Designing an antibody against a CBS domain protein

How does an antibody grip a surface made mostly of loops, where acids, bases, greasy side chains and bare backbone lie close together? That is the problem posed by this site on a CBS domain protein from Actinomycetes.

The target: MTTVRELMSQNPVCIQAEDTLVTVAAKMRDAGVGSLPMCDAQQRPVGILTDRDIVVGSVAEGSDPERTRAADIIKQNPVCVGAGVPVDEALTLMSRNQIRRMPVIDMDQRLIGMIAQADIAREQSENQTGSVVTAISR

The starting antibody Fv: VH: EVQLVQSGAEVKKPGASVKVSCKASGYTFTDDFIHWVRQAPGQGLEWMGRINPDNGDTNYAQKFQGRVTMTRDTSISTAYMELSRLRSDDTAVYYCARDDLDYWGQGTLVTVSS VL: QSVLTQPPSVSEAPRQRVTISCSGSSSNSGRYDFHWYQQLPGKAPKLLIYYNKNRAAGVSDRFSGSKSGTSASLAISGLQSEDEADYYCAAADSSTPGIVFGGGTKLTVL

Every structure and outcome here is computed, and none is measured. Numbering runs sequentially along each chain, with no antibody scheme.

Initially, the light chain lies along target G82 to V85, the heavy chain meets target D108 and R110, and both touch target M107. Each mutant is built from and compared with the reference, the best design so far.

1. How is light-chain D33->I/P97->T predicted to fare? Far worse, with no reliable pose. In the reference, light-chain D33 in CDR-L1 rests against target G82 and G84 and hydrogen-bonds to the backbone of A83, G84 and V85. Isoleucine's side chain cannot make those bonds. Light-chain P97 only grazes target R44 and Q109, so the aspartate seems the likelier loss.

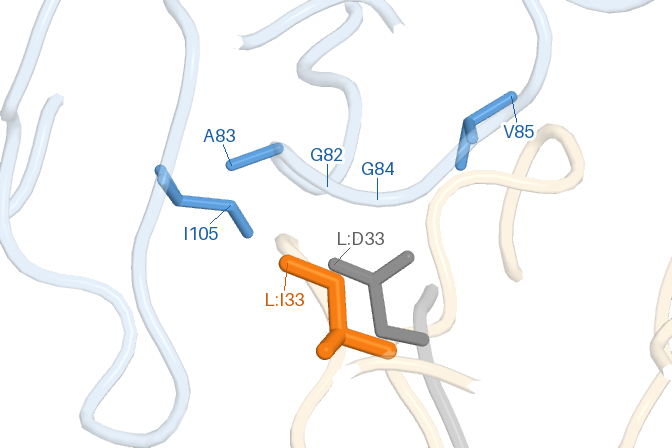
Light-chain D33->I on the reference pose near target G82 to V85 and I105, with the old side chain gray, the new orange and the target blue. Throughout, dashed lines are the polar contacts of just the one model drawn; a bond that most other predictions lack is treated as absent in the text.

2. Would heavy-chain F33->Q/light-chain P97->L be expected to bind less well? No, about as well, and the reference stays. Glutamine only brushes target Q42 and R110, whereas the CDR-H1 ring lay against R110. Leucine, like proline, skims target R44 and Q109. Hydrogen bonds gained with target R44 and D108 may offset those lost with M1 and Q109.

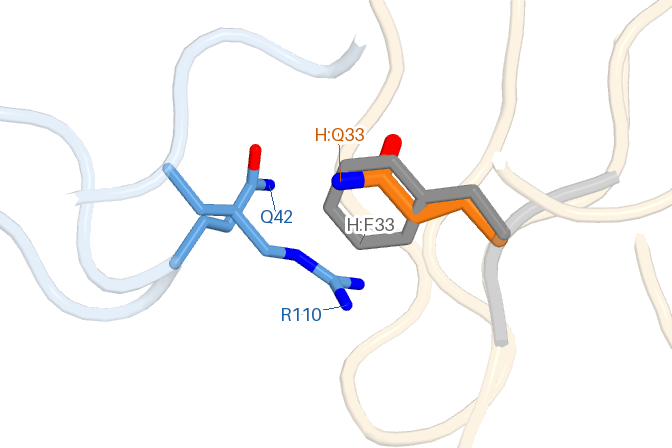
Heavy-chain F33->Q near target Q42 and R110, with the old binder overlaid on the new pose.

3. Is light-chain D33->G/T96->S likely to gain or lose affinity? It is predicted to lose a great deal, and no convincing pose emerges. Light-chain T96 bonds to target Q109 through its backbone, which serine retains. Glycine removes the carboxylate facing target A83 to V85, probably the greater cost.

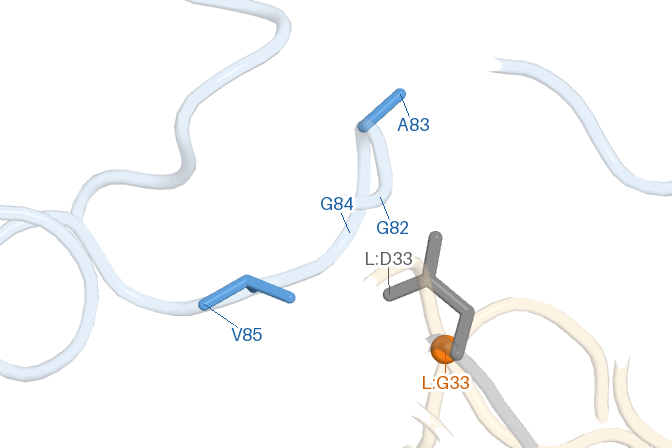
Light-chain D33->G on the reference pose beside target G82 to V85.

4. What is the prediction for light-chain R31->K/S94->G? It fares far worse, and the pose shifts. Light-chain R31 lies against target L93 and bonds backbone to backbone with G82, but the lysine merely grazes target Q109. Light-chain position 94 trades a faint touch on target Q109 for one on R44. Heavy-chain H35 loses its bond to target D108, although heavy-chain D100 gains contacts with target R5 and M107. Keeping the positive charge does not preserve the fit here, but either change could be responsible.

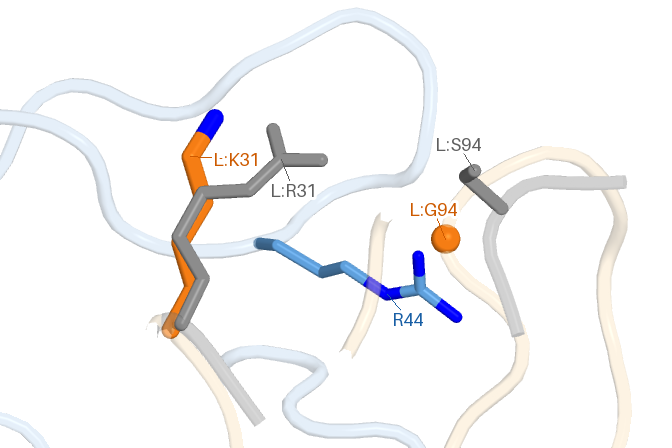
Light-chain R31->K/S94->G with target R44, the old binder overlaid on the new pose.

5. Would heavy-chain R50->G/light-chain D33->E bind less well in the model? Yes, much less well, with no dependable pose. Glycine removes the CDR-H2 salt bridge to target D108. Glutamate keeps the charge of light-chain D33, but its extra carbon may misplace the carboxylate against the target backbone.

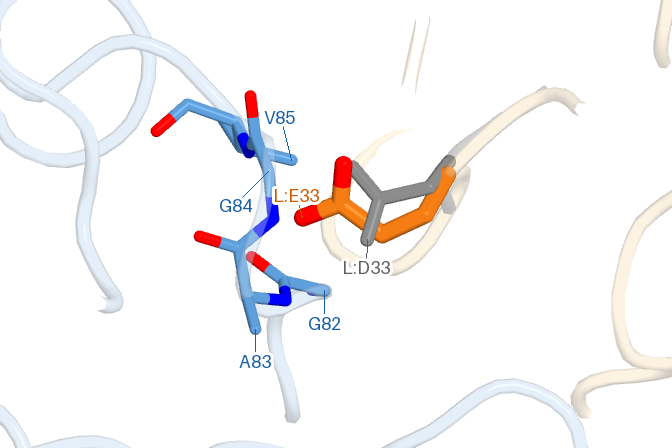
Light-chain D33->E on the reference pose beside target G82 to V85.

6. Should light-chain H35->M/S94->H gain or lose predicted affinity? It is likely to lose affinity. The new methionine sits against target M107 as light-chain H35 did, while the histidine at 94 finds no steady partner. Heavy-chain L101 and light-chain I99 lose contact with target M107, and light-chain D33 and Y51 gain it. This rearranged pocket may suit the target's methionine less well.

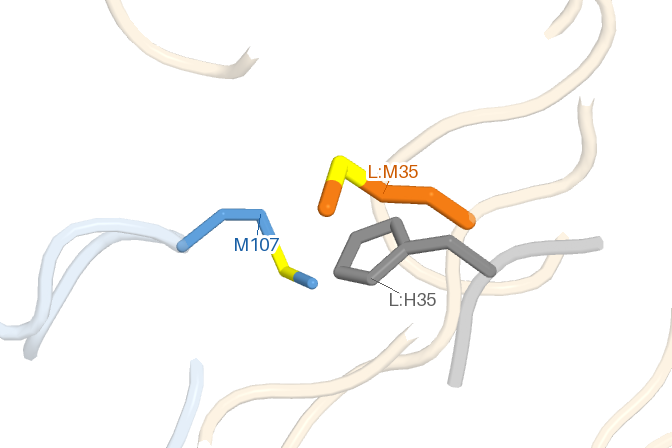
Light-chain H35->M beside target M107.

7. How does light-chain G30->F/A92->D fare in the calculation? Far worse, without a credible pose. Light-chain G30 lightly touches target V85, E89 and L93, where a rigid ring may not fit. Light-chain A92 nestles against target Q109, and an aspartate there could be costly to bury.

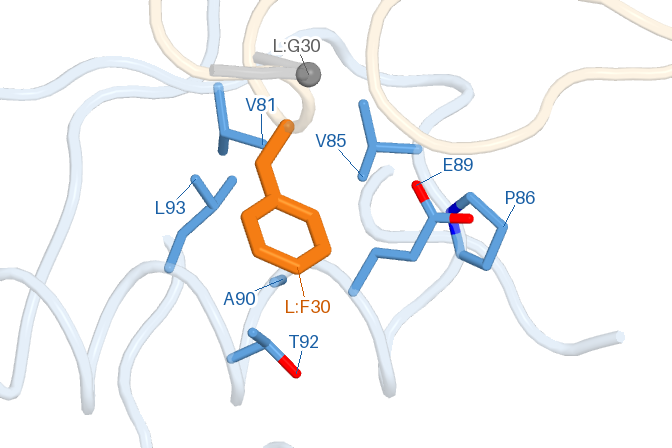
Light-chain G30->F on the reference pose near target V85, E89 and L93.

8. Would heavy-chain D99->E/light-chain Y32->L be predicted to bind less well? No, better, and both changes enter the reference. The longer CDR-H3 acid keeps the salt bridge to target R110 and now lies against D108, while heavy-chain D100 gains a backbone bond to that target aspartate. There are apparent costs: the glutamate nears target D106 as well as D108, heavy-chain R50 loses its salt bridge, and leucine gives up tyrosine's contact with target I105 to graze V85. Closer CDR-H3 packing may help, but the contacts do not fully explain the gain.

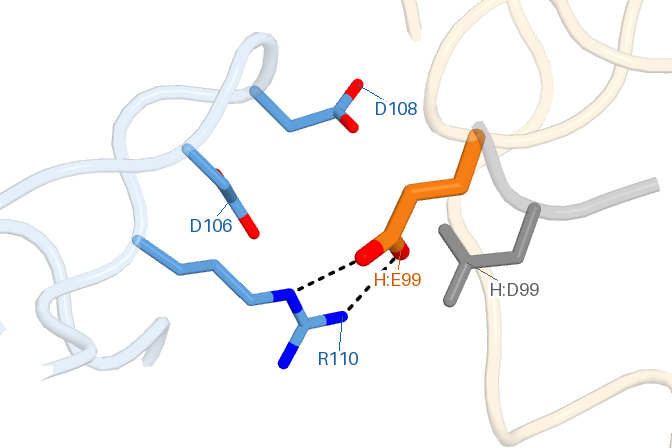
Heavy-chain D99->E with target D106, D108 and R110.

9. Is light-chain A90->Y/D93->R expected to gain or lose affinity? To lose it heavily, with no trustworthy pose. Light-chain A90 just reaches target M107, so tyrosine may crowd that pocket. Light-chain D93 bonds to target Q109 through its backbone, and reversing its charge could disturb CDR-L3.

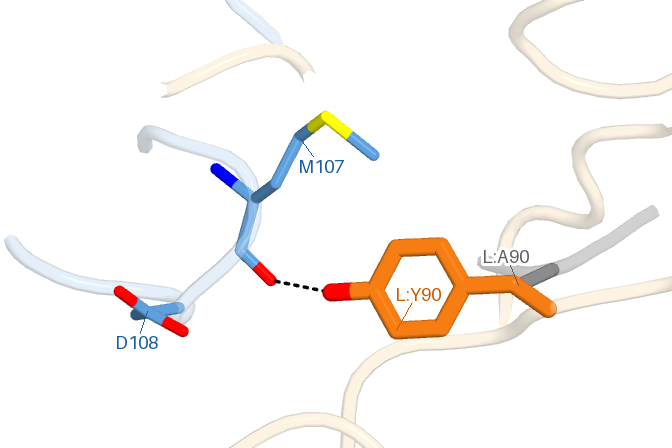
Light-chain A90->Y near target M107 and D108.

10. How is heavy-chain L101->G/light-chain D33->N predicted to compare? It fares far worse, and its placement is uncertain. Glycine strips away a hydrophobic contact with target M107. Asparagine has aspartate's shape, but as a neutral amide it should accept hydrogen bonds from the target backbone less strongly. Either loss could suffice.

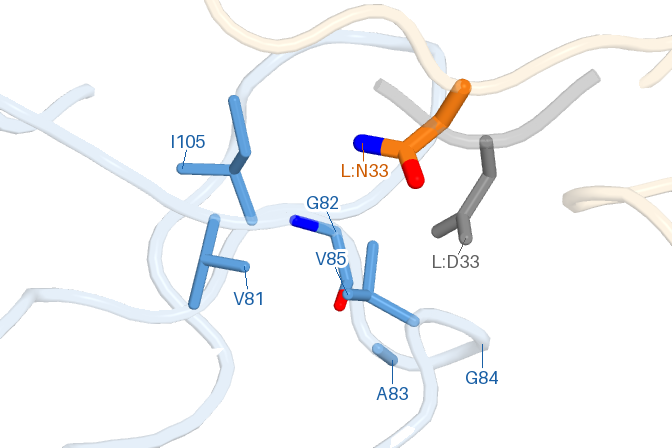
Light-chain D33->N on the reference pose near target V81 to V85 and I105.

11. Would heavy-chain D100->E/light-chain G30->E be expected to bind less well? No, better, and both changes carry forward. Heavy-chain E100 keeps the backbone bond to target D108 and adds contact with M107, despite the nearby acids. Light-chain E30 lies along target L93 and forms a salt bridge with R96, while light-chain Y51 gains a bond to the target M107 backbone. Glutamate plausibly suits both places by offering a flexible carbon stem for packing, though the credit cannot be divided.

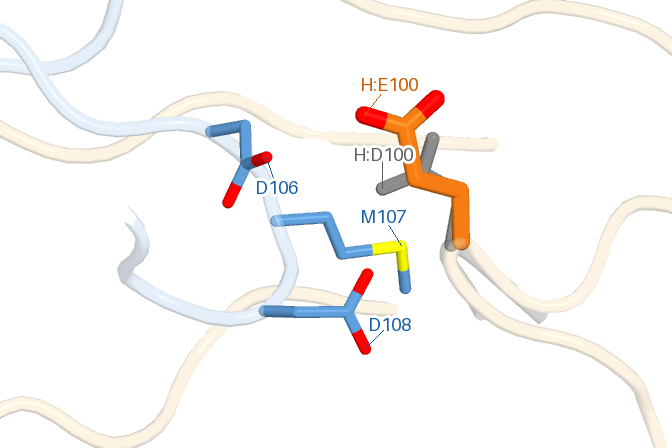
Heavy-chain D100->E with target D106, M107 and D108.

12. Does the model expect light-chain D33->Q/Y51->K to gain or lose affinity? It expects a large loss and finds no reliable pose. Glutamine is both longer than aspartate and uncharged, probably a poor match for the target backbone. Lysine removes the CDR-L2 tyrosine that rests on target A83 and D106 and bonds to the M107 backbone.

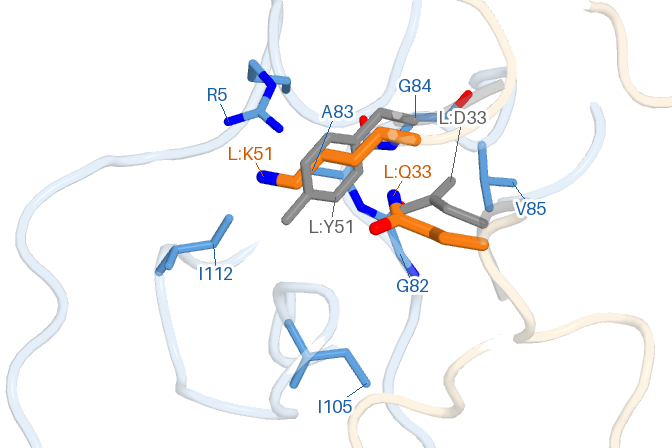
Light-chain D33->Q/Y51->K on the reference pose near target R5, G82 to V85, I105 and I112.

13. What is predicted for light-chain N52->F/P97->Q? It fares far worse, with no settled pose. Phenylalanine cannot replace the hydrogen bond from light-chain N52 to the target G84 backbone. Light-chain P97 now lies against target R44 and may matter too, although a leucine there was tolerated in mutant 2.

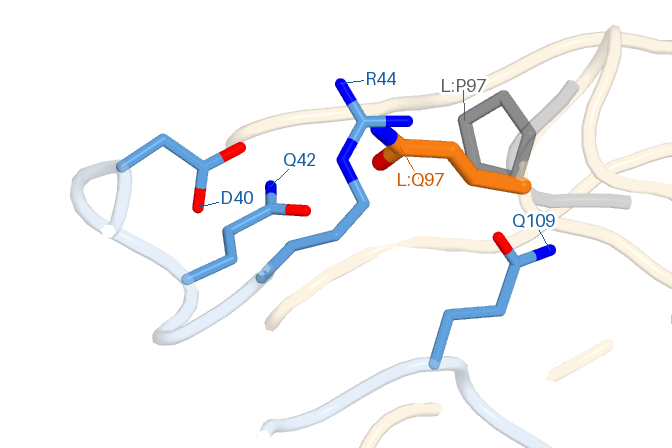
Light-chain P97->Q on the reference pose near target D40, Q42, R44 and Q109.

14. Would light-chain L32->G/D33->T bind less well in the model? Yes, far less well, and no convincing pose appears. Light-chain L32 only skims target V85 and I105, though glycine might loosen CDR-L1. Threonine's hydroxyl is unlikely to reproduce the carboxylate's hold on target A83 to V85.

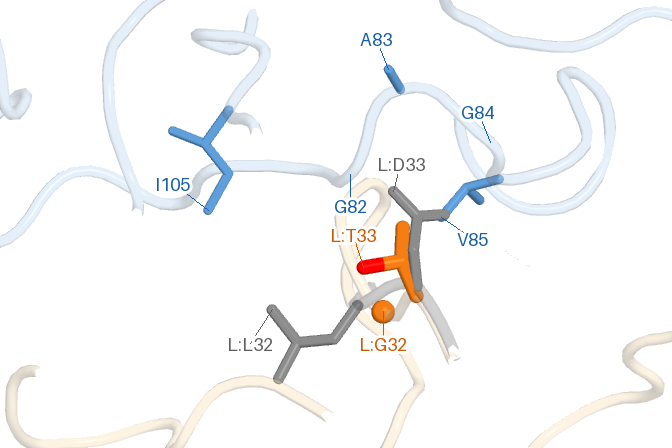
Light-chain L32->G/D33->T on the reference pose near target G82 to V85 and I105.

15. Is heavy-chain E99->N/light-chain D33->V likely to gain or lose affinity? A large loss is predicted, without a dependable pose. Asparagine cannot form the salt bridge to target R110, and valine's side chain offers the target backbone no hydrogen-bond partner.

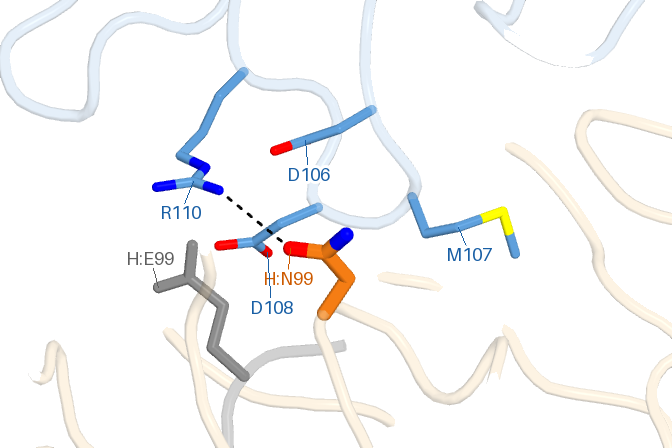
Heavy-chain E99->N near target D106, M107, D108 and R110.

The best design overall is mutant 11, predicted to bind far better than the start, in a well-defined pose. It carries heavy-chain D99->E/D100->E and light-chain G30->E/Y32->L.

Its sequence: VH: EVQLVQSGAEVKKPGASVKVSCKASGYTFTDDFIHWVRQAPGQGLEWMGRINPDNGDTNYAQKFQGRVTMTRDTSISTAYMELSRLRSDDTAVYYCAREELDYWGQGTLVTVSS VL: QSVLTQPPSVSEAPRQRVTISCSGSSSNSERLDFHWYQQLPGKAPKLLIYYNKNRAAGVSDRFSGSKSGTSASLAISGLQSEDEADYYCAAADSSTPGIVFGGGTKLTVL

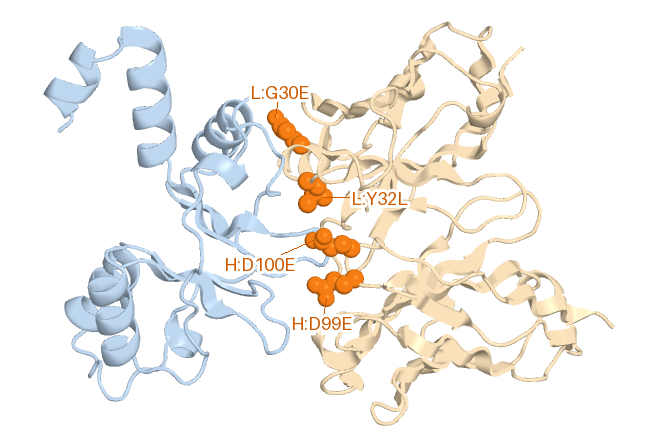
The final complex, with the target pale blue, the binder pale orange and the changed side chains as orange spheres.

What does this target want? The predictions favor, above all, a short acid at light-chain 33 to hold the backbone of target A83 to V85, flanked by light-chain R31 and N52. Every mutant replacing that aspartate fares far worse, although each also carries a second change.

They also favor enclosing target M107 with heavy-chain L101 and light-chain H35, Y51 and I99, and giving target D108 hydrogen-bond partners in heavy-chain H35 and R50. Glutamates suit heavy-chain 99, facing target R110, heavy-chain 100, against target M107, and light-chain 30, reaching target R96. Nearby like charges appear tolerable in CDR-H3, and heavy-chain F33 seems negotiable.

The predictions argue against giving up the bonds to the target backbone and, more tentatively, against bulky rings at light-chain 30, 52 or 90 and added charge at light-chain 92.